Target, a Bacteroidales protein annotated as containing an FHA domain: MKRVLCPRCDGYVAFDERRCCAGESLFLVCSHCGKSFSLSYEEIIRQPDTTDCGTLVVLENNCCERQEFPFVLGDNVIGRRNKGTDVDIAIESSDADLERRHCIIHVRRNKSGELVYTLRDCSARSGTYLRQERLGKRDQVRLENADVVSIGGTTFIVRFPGCEEE
Starting binder, an 83-residue minibinder: LDELIEELERLFEERGIDVPEFNKLLEERGWFVEFVINKKTGKVRVYVITPDGNPGVPVKEPKKPEEVVEIVEAYFRELREEQ

Predicted structure:
């Protein structure tokens, strides 16, 4: 089993790579946004190691244990894991102030090949806080390594690839 | 291949099949359906993957895009009737 980002919404689409051979393609439909697309065998075997995009580290608190999630290129929708939740980073927590879709971190490569991370709020009632300041409705804020983000009563750290936590 | 995908999307729309909703109903059971397309012949193989594993045998081998749509329509009807 492998997964790929949807080309429209950057949600994960899971598939079984063993059914597709050279000269074949998979037809996939994203369950998040409904986009139809194909993956060629060549694209399937070139799927990158997702750990190259860094890690979201959820800090332990009274509502959740410490958790780690790899970032992928594109939008990483962050929220509370719930029945029927279809977000990219589904945090296991009993935190009532953490919404099902709370914020998004977008990851892209710039012209120098460096990863650029931008954070935006999903109109969350409890807000999204970066460095203790609440994001505005239209804010898209560039993140730096080891930035601390608060969503409800939950805190996570953004760790860039190849950076060691001290 | 893009032409085949566009044809499938057109046919799904003509039949009123909400494929994303179909996939969500499958996911609730831990199932999903894969469509494997042979680029040379245009033939499609359909697999149903379940929590017990991948059966490794296609459930259908449609020859035309219309047959693919008929397969999806039949499964969608069964899933909706259970709800």
């Amino acid at each position: 089993m492998k997964r790929v980002l949807c080309p429209r919404c950057d949600g994960y689409v899971a598939f079984d790579e063993r059914r597709c051979c050279a000269g074949e393609s998979l037809f996939l439909v994203c369950s998040h946004c409904g986009k139809s697309f194909s993956l060629s065998y060549e694209e399937i075997i070139r799927q990158p190691d997702t750990t190259d995009c860094g890690t979201l580290v959820v800090l332990e608190n009274n509502c959740c244990e410490r958790q780690e999630f790899p970032f992928v290129l594109g939008d990483n929708v962050i929220g509370r894991r719930n029945k029927g939740t279809d977000v990219d980073i589904a945090i296991e927590s009993s935190d009532a102030d953490l919404e099902r879709r709370h914020c998004i971190i977008h990851v892209r490569r710039n012209k120098s090949g460096e990863l650029v991370y931008t954070l935006r709020d999903c109109s969350a009632r409890s807000g999204t806080y970066l460095r203790q300041e609440r994001l505005g409705k239209r804010d898209q804020v560039r993140l730096e390594n080891a930035d601390v983000v608060s969503i409800g009563g939950t805190t996570f750290i953004v760790r860039f690839p190849g950076c060691e936590e001290e | 291949l893009d032409e085949l995908i566009e044809e499938l999307e057109r046919l799904f729309e003509e039949r009123g099949i909400d494929v994303p909703e179909f996939n969500k109903l499958l996911e609730e059971r831990g199932w999903f359906v894969e469509f494997v397309i042979n680029k040379k012949t245009g033939k499609v193989r359909v697999y149903v993957i379940t929590p017990d594993g991948n059966p490794g045998v296609p459930v259908k081998e449609p020859k035309k895009p219309e047959e693919v749509v008929e397969i999806v329509e039949a499964y969608f009807r069964e899933l909706r009737e259970e709800q």

No laboratory assay stands behind this report: the structures and the effects on binding are all model predictions.

The site centers on the target's strand residues S25 to C30, with S36 and S38 close by and R19, G23 and E24 in the flanking segments. It mixes greasy side chains (F15, L26, F27, V29) with small polar ones (S25, S31, S36, S38) and a few charges.

The starting binder, which is the first reference, meets this site with two helices and two strands. In helix 1, I5, E9 and F12 face F27, S36 and S38 of the target. In helix 2, V19, P20, N23 and K24 cover V29, S31 and G34. Binder strand 1 runs beside the target, and F35 and I37 form backbone-to-backbone hydrogen bonds with F27 and S25. From binder strand 2, R45 and Y47 reach R19, and R45 also forms a salt bridge with E24.

## Step 1: F12Y, F32Y, K39L and R45K

Our model estimates that F12Y, F32Y, K39L and R45K together greatly diminish binding, so the reference stays as it was. In the reference, F12 in helix 1 rests on target F27, and F32 in strand 1 covers M1 and F15. K39, in the loop after strand 1, contacts G23 and E24 and forms a salt bridge with E42. R45 pairs with E24. The model cannot settle how the changed binder sits, so the new contacts are unknown. K39L does remove a positive charge from beside two target acids, which may contribute, but the four swaps cannot be separated.

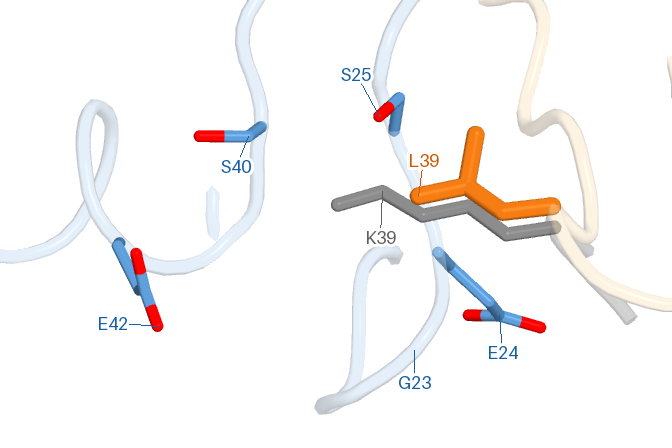
Close-up of K39L, with the old side chain in gray, the new one in orange and target residues G23, E24, S25, S40 and E42 in blue. Only one of the repeated predictions is pictured each time, with dashes for its possible hydrogen bonds; the text goes by what most predictions agree on, which may be fewer bonds.

## Step 2: E9Q, F32G, F35Q and Y47A

Swapped into the reference, the E9Q, F32G, F35Q and Y47A changes are predicted to impair binding to the target severely. The reference is kept. Before the swaps, E9 in helix 1 hydrogen-bonds to target S36, F32 covers M1 and F15, F35 in strand 1 lies against F27, and Y47 in strand 2 lies against R19. No reliable placement emerges for the replacements. Three aromatic side chains disappear at once, so a loss of greasy contact area is a plausible cause, though no single swap can be blamed.

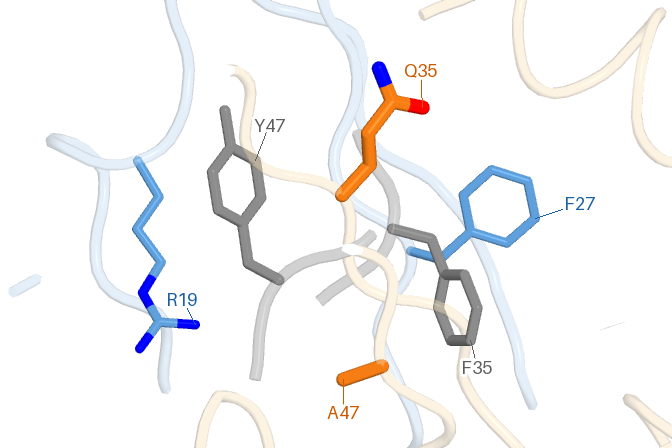
Close-up of F35Q and Y47A with target residues R19 and F27.

## Step 3: L1Y

L1Y on the binder: predicted binding is down vs. the reference, which does not change. L1 sits in the loop at the very start of the chain, where its compact greasy side chain touches target S25. With tyrosine there, the model does not commit to a docked arrangement, so it offers no replacement contact to examine. Tyrosine is larger and carries a polar group, and it may simply fit less well in this spot.

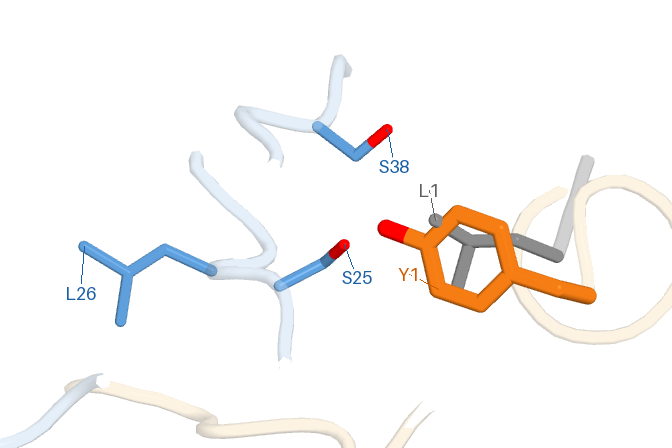
Close-up of L1Y, laid onto the earlier design's pose, with target residues S25, L26 and S38.

## Step 4: I5E, F12R, V19L and R45K

The combination of I5E, F12R, V19L and R45K is likely, relative to the reference, detrimental to binding the target, so none of it is carried forward. In the reference, I5 and F12 present greasy faces of helix 1 to target F27, with I5 also touching S38. V19, at the start of helix 2, covers V29, and R45 pairs with E24. The predicted position of the new version is too uncertain to read contacts from. I5E and F12R both put charge where the target offers an aromatic side chain, a probable mismatch, but the set does not show how much each swap matters.

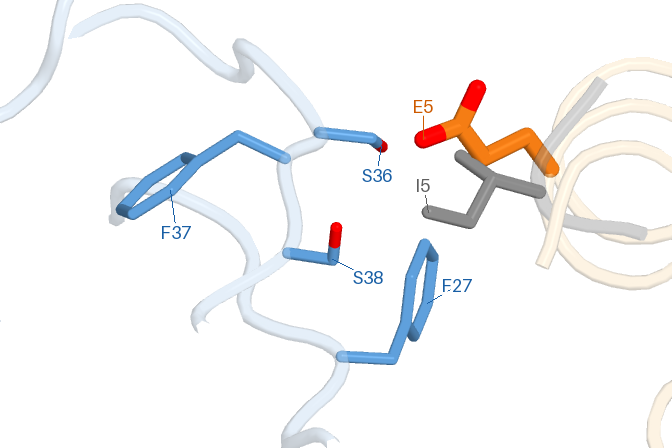
Close-up of I5E, laid onto the earlier design's pose, with target residues F27, S36, F37 and S38.

## Step 5: E27D, F32K, R45G and N54L

E27D, F32K, R45G and N54L together have almost no predicted effect on binding, and the reference stays in place. This time the contacts can be followed. K32 gives up the packing of F32 on M1 and F15 and instead hydrogen-bonds to the backbone of target A14. G45 loses both the salt bridge to E24 and the hydrogen bond to the backbone of R19. In helix 2, D27 keeps the slight contact with S31 that E27 had, while L54, in a loop, loses a faint touch on R18 and R19. Elsewhere, K39 lets go of G23, while E9 and I37 gain contact with F27. Gains may offset losses here, so the flat result does not show that each swap is harmless alone.

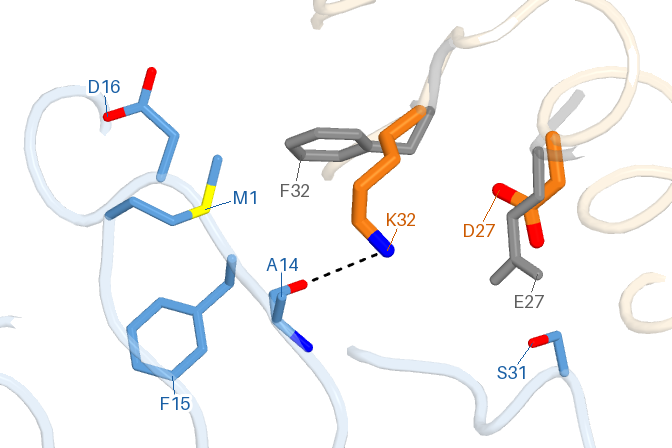
Close-up of F32K and E27D with target residues M1, A14, F15, D16 and S31.

## Step 6: I37S

Our model estimates that I37S greatly diminishes binding, and I37 is retained. I37 lies in strand 1, the binder strand alongside the target, and its backbone hydrogen-bonds with the backbone of S25. Serine has a backbone too, so the swap does not remove that option outright, yet the model no longer finds a dependable bound arrangement. The likeliest difference is the side chain: serine is small and polar, and it gives up most of isoleucine's greasy bulk.

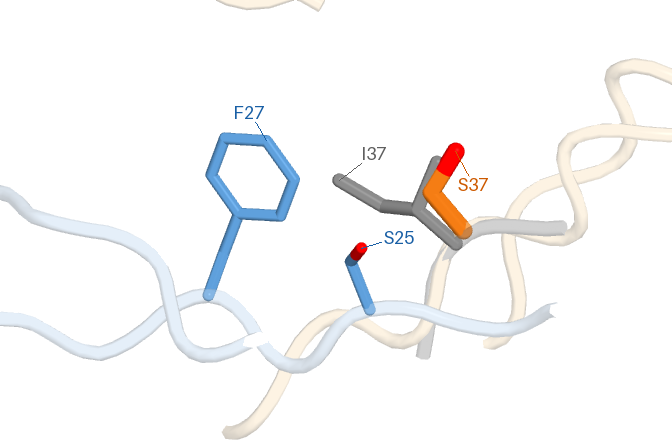
Close-up of I37S with target residues S25 and F27.

## Step 7: K24Y, E27D, E34D and I37V

Swapped into the reference, the K24Y, E27D, E34D and I37V changes are predicted to impair binding to the target by a wide margin. The reference is unchanged. K24 and E27 sit in helix 2 near target S31, K24 packing on it and E27 only grazing it. E34, in strand 1, touches F15 and D16 and hydrogen-bonds to the backbone of D16, while I37 pairs with S25. The contacts of the new residues cannot be read with any assurance. E34D shortens an acidic side chain that was reaching the target, and this could cost contact, but the drop belongs to all four swaps jointly.

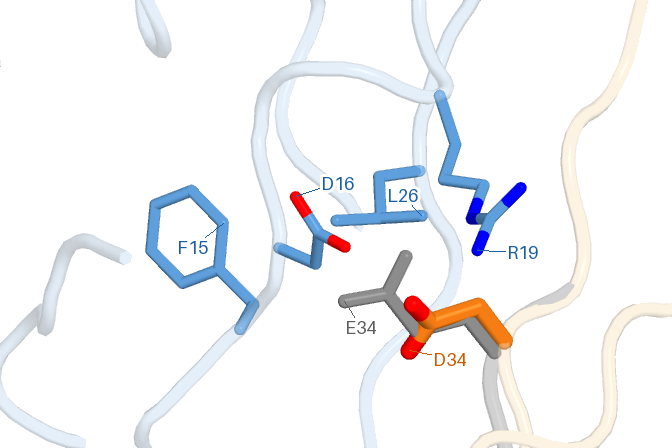
Close-up of E34D with target residues F15, D16, R19 and L26.

## Step 8: F32Y

F32Y on the binder: predicted binding is down vs. the reference, so F32 remains. This swap also appears in the first step, and here it stands alone. F32 is at the start of strand 1, with its ring against target M1 and F15. Tyrosine keeps the ring and adds a hydroxyl, yet the model loses its firm view of the docked state. The added polar group may suit this greasy spot poorly. Lysine appears here within the flat combination of step 5, so polarity is not excluded in every form.

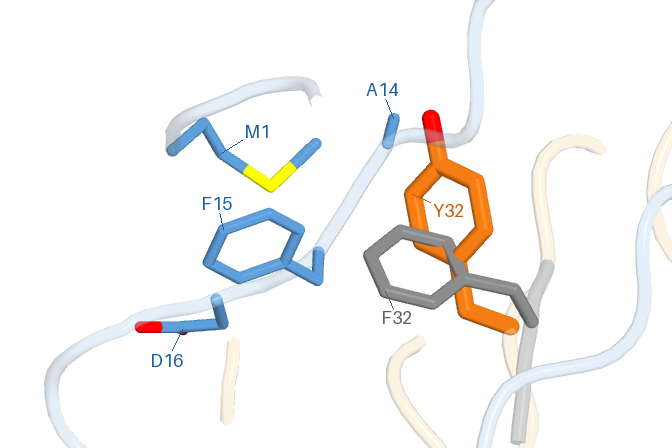
Close-up of F32Y, laid onto the earlier design's pose, with target residues M1, A14, F15 and D16.

## Step 9: Y47Q

Y47Q is likely, relative to the reference, detrimental to binding the target, and Y47 is kept. Y47 sits in strand 2, where its aromatic ring lies against the side chain of target R19. Glutamine is polar and has no ring, and the model gives it no trustworthy position at the interface. Losing the broad aromatic surface beside the arginine is the probable reason.

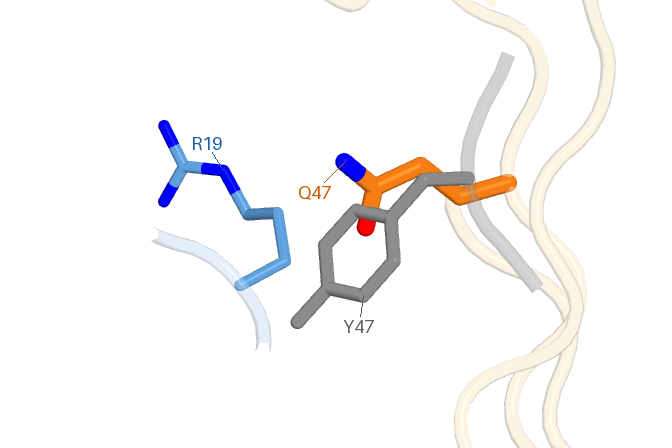
Close-up of Y47Q, laid onto the earlier design's pose, with target residue R19.

## Step 10: I37Y

I37Y weakens predicted binding, so the reference keeps I37. This is the same strand 1 position as in I37S, where the binder backbone pairs with S25, but now the side chain becomes larger instead of smaller. Again, the docked arrangement is too unsure for new contacts to be described. Tyrosine may be too bulky for the space isoleucine fills. Taken with the serine result, this suggests that the position is sensitive to side-chain size in both directions.

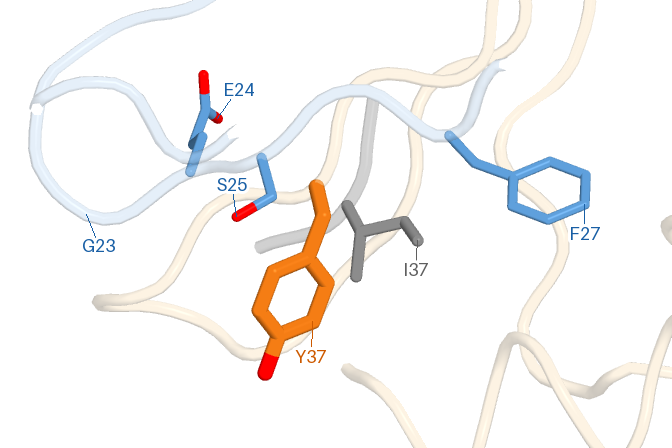
Close-up of I37Y, laid onto the earlier design's pose, with target residues G23, E24, S25 and F27.

## Step 11: R45Y

Our model estimates that R45Y diminishes binding, and the swap is dropped. R45, in strand 2, uses its positive side chain to pair with target E24 and to hydrogen-bond to the backbone of R19. Tyrosine carries no charge, so it cannot replace the salt bridge, and the model settles on no clear substitute. Glycine also lacks that charge, yet it sits in the flat combination of step 5. The bulk of tyrosine may therefore matter as well as the lost charge.

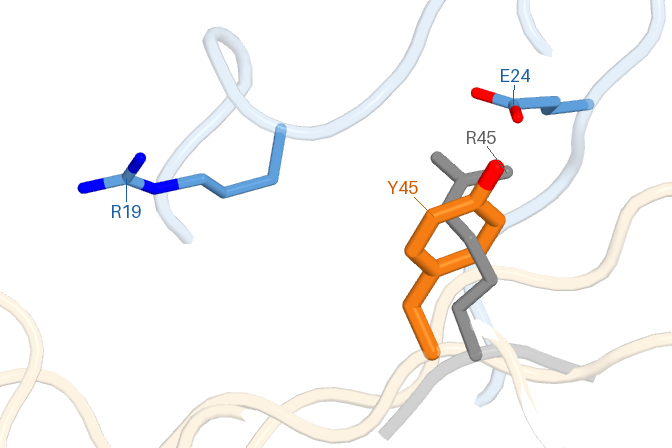
Close-up of R45Y with target residues R19 and E24.

## Step 12: P55L

Swapped into the reference, the P55L change is predicted to boost binding to the target, and L55 is carried forward. Position 55 lies in the loop after strand 2, and neither the old proline nor the new leucine makes a steady contact with the target. The shifts are elsewhere: E34 gains packing on R19 and L26, and E9 moves its packing from S36 to F27. Meanwhile F12 loses F27, and K39 loses its backbone bond with G23. These mixed changes do not clearly explain the gain.

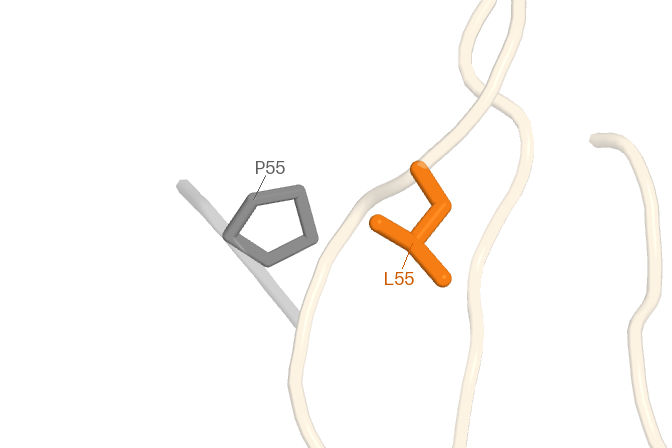
Close-up of P55L, with the old binder laid onto the new pose and no target residue near enough to be drawn.

## Step 13: N23A

N23A on the binder: predicted binding is up vs. the reference, which now carries A23 along with L55. N23, in helix 2, had hydrogen-bonded to the backbone of target V29 and packed on S31. Alanine gives up the hydrogen bond but rests on both V29 and S31, and nearby E27 now packs on S31 too. E34 loses its contact with L26. A small, nonpolar side chain probably suits the surface beside V29 better than a polar one, even at the price of a hydrogen bond.

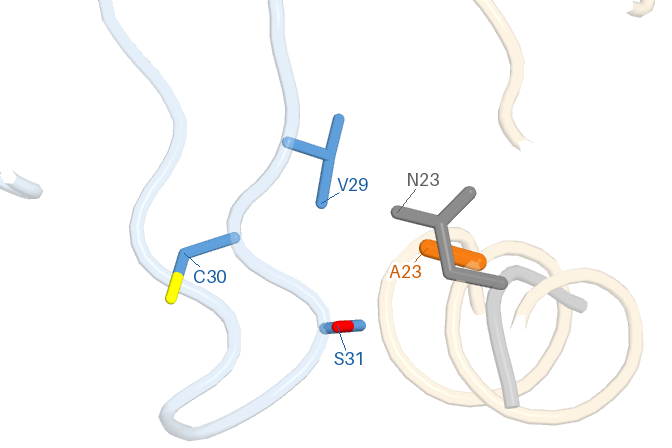
Close-up of N23A with target residues V29, C30 and S31.

## Step 14: Y47F

Y47F is likely, relative to the reference, neutral for binding the target, so Y47 stays. The two side chains differ only by tyrosine's hydroxyl, and F47 packs on target R19 just as Y47 does. Next to the loss predicted for Y47Q, this suggests that the aromatic ring does the useful work here and that the hydroxyl adds little.

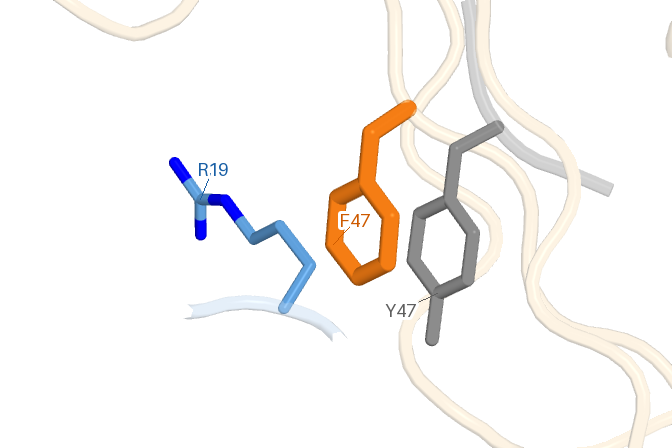
Close-up of Y47F with target residue R19.

## Step 15: I5V, E9K, V19L and P51R

I5V, E9K, V19L and P51R together improve predicted binding, and all four join L55 and A23 in the reference. In helix 1, V5 still packs on target F27, as I5 did. K9 also keeps its place against F27 but gives up the hydrogen bond E9 made to S36. At the start of helix 2, L19 covers V29 as V19 did. R51, in the loop after strand 2, adds only a faint touch on M1 and L73. Greasy contact is preserved at positions 5 and 19, but nothing in the contacts identifies the source of the gain, and the four swaps cannot be ranked.

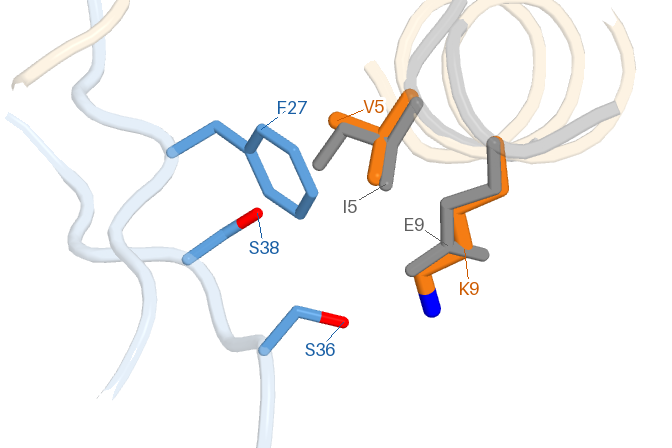
Close-up of E9K and I5V, with the old binder laid onto the new pose and target residues F27, S36 and S38.

## Step 16: L19Y

Our model estimates that L19Y greatly diminishes binding, and L19 is retained. Y19 still packs on target V29, so the direct contact survives. The surroundings fare less well: A23 loses V29, V36 loses C20 and N38 loses E24, while K39 regains its backbone bond with G23. The larger, partly polar tyrosine may push its neighbors out of their best positions.

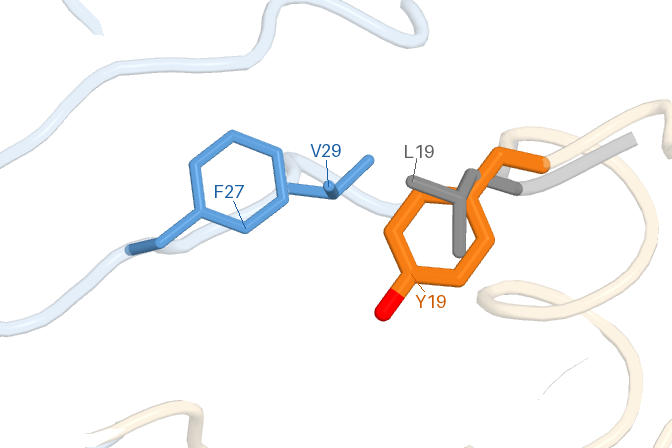
Close-up of L19Y with target residues F27 and V29.

## Step 17: V59L

Swapped into the reference, the V59L change is not predicted to alter binding to the target, and V59 stays. Position 59 is in the long loop after strand 2, and neither valine nor leucine steadily touches the target there. Exchanging one greasy side chain for a slightly larger one, away from the interface, would be expected to matter little.

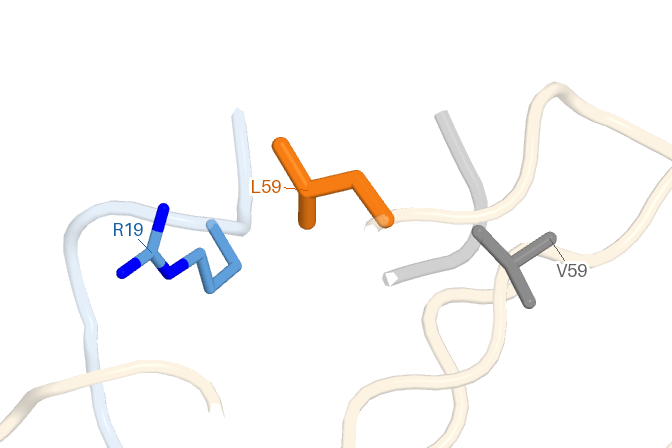
Close-up of V59L, with the old binder laid onto the new pose and target residue R19.

## Step 18: K39H

K39H on the binder: predicted binding is flat vs. the reference, so K39 is kept. In the current reference, K39 has no steady contact with the target. H39 gains several: a backbone-to-backbone hydrogen bond with G23, packing on G23, E24 and S25, and a hydrogen bond to S25. In exchange, I37 loses its packing on F27. That loss may cancel the gains, a reminder that more contacts need not mean stronger predicted binding.

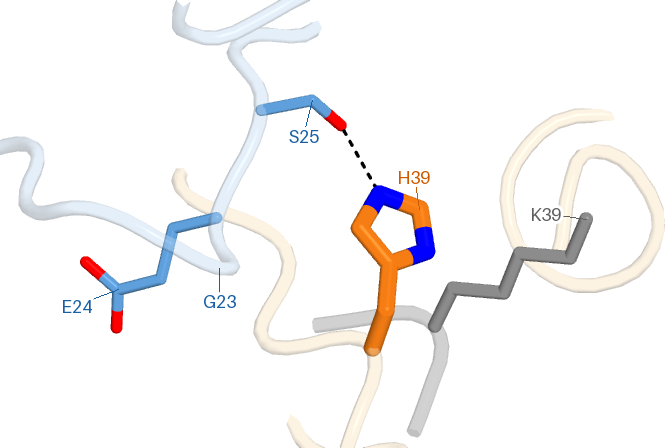
Close-up of K39H with target residues G23, E24 and S25.

## What this target wants from a binder

The overall best design is the reference left after the last step. It carries I5V, E9K, V19L, N23A, P51R and P55L, and its predicted binding is far better than that of the start.

Final binder: LDELVEELKRLFEERGIDLPEFAKLLEERGWFVEFVINKKTGKVRVYVITRDGNLGVPVKEPKKPEEVVEIVEAYFRELREEQ

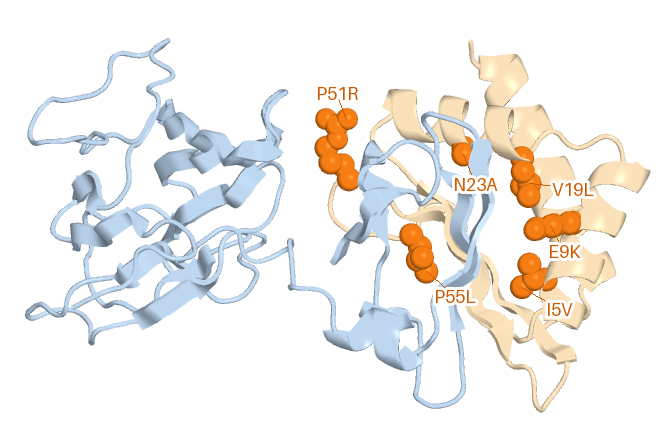
The whole final complex, with the target in pale blue, the binder in pale orange and the side chains that differ from the start as orange spheres.

The predictions favor a binder strand alongside target S25 to F27, with F35 and I37 supplying the backbone pairing. Position 37 is best left as isoleucine: serine and tyrosine each lose alone, while valine is seen only in a losing group. At position 32, phenylalanine over M1 and F15 is the safer choice. Tyrosine loses there, and lysine is tolerated only within a flat group.

Around F27 and V29, the predictions favor modest greasy side chains: valine or isoleucine at 5, leucine or valine at 19 and alanine at 23. Tyrosine at 19 is best avoided, as is tyrosine at 1. Lysine at 9 comes with a gain, but only in company.

Against R19, position 47 wants an aromatic ring, with or without a hydroxyl. Arginine at 45 suits E24, and tyrosine is a poor substitute, although glycine in a flat group leaves the need for arginine uncertain. Position 39 accepts lysine or histidine.

Loop positions deserve attention too. Leucine at 55 helps on its own, and in the final design it packs on R19, though it showed no steady contact when introduced. The reason for its benefit remains open.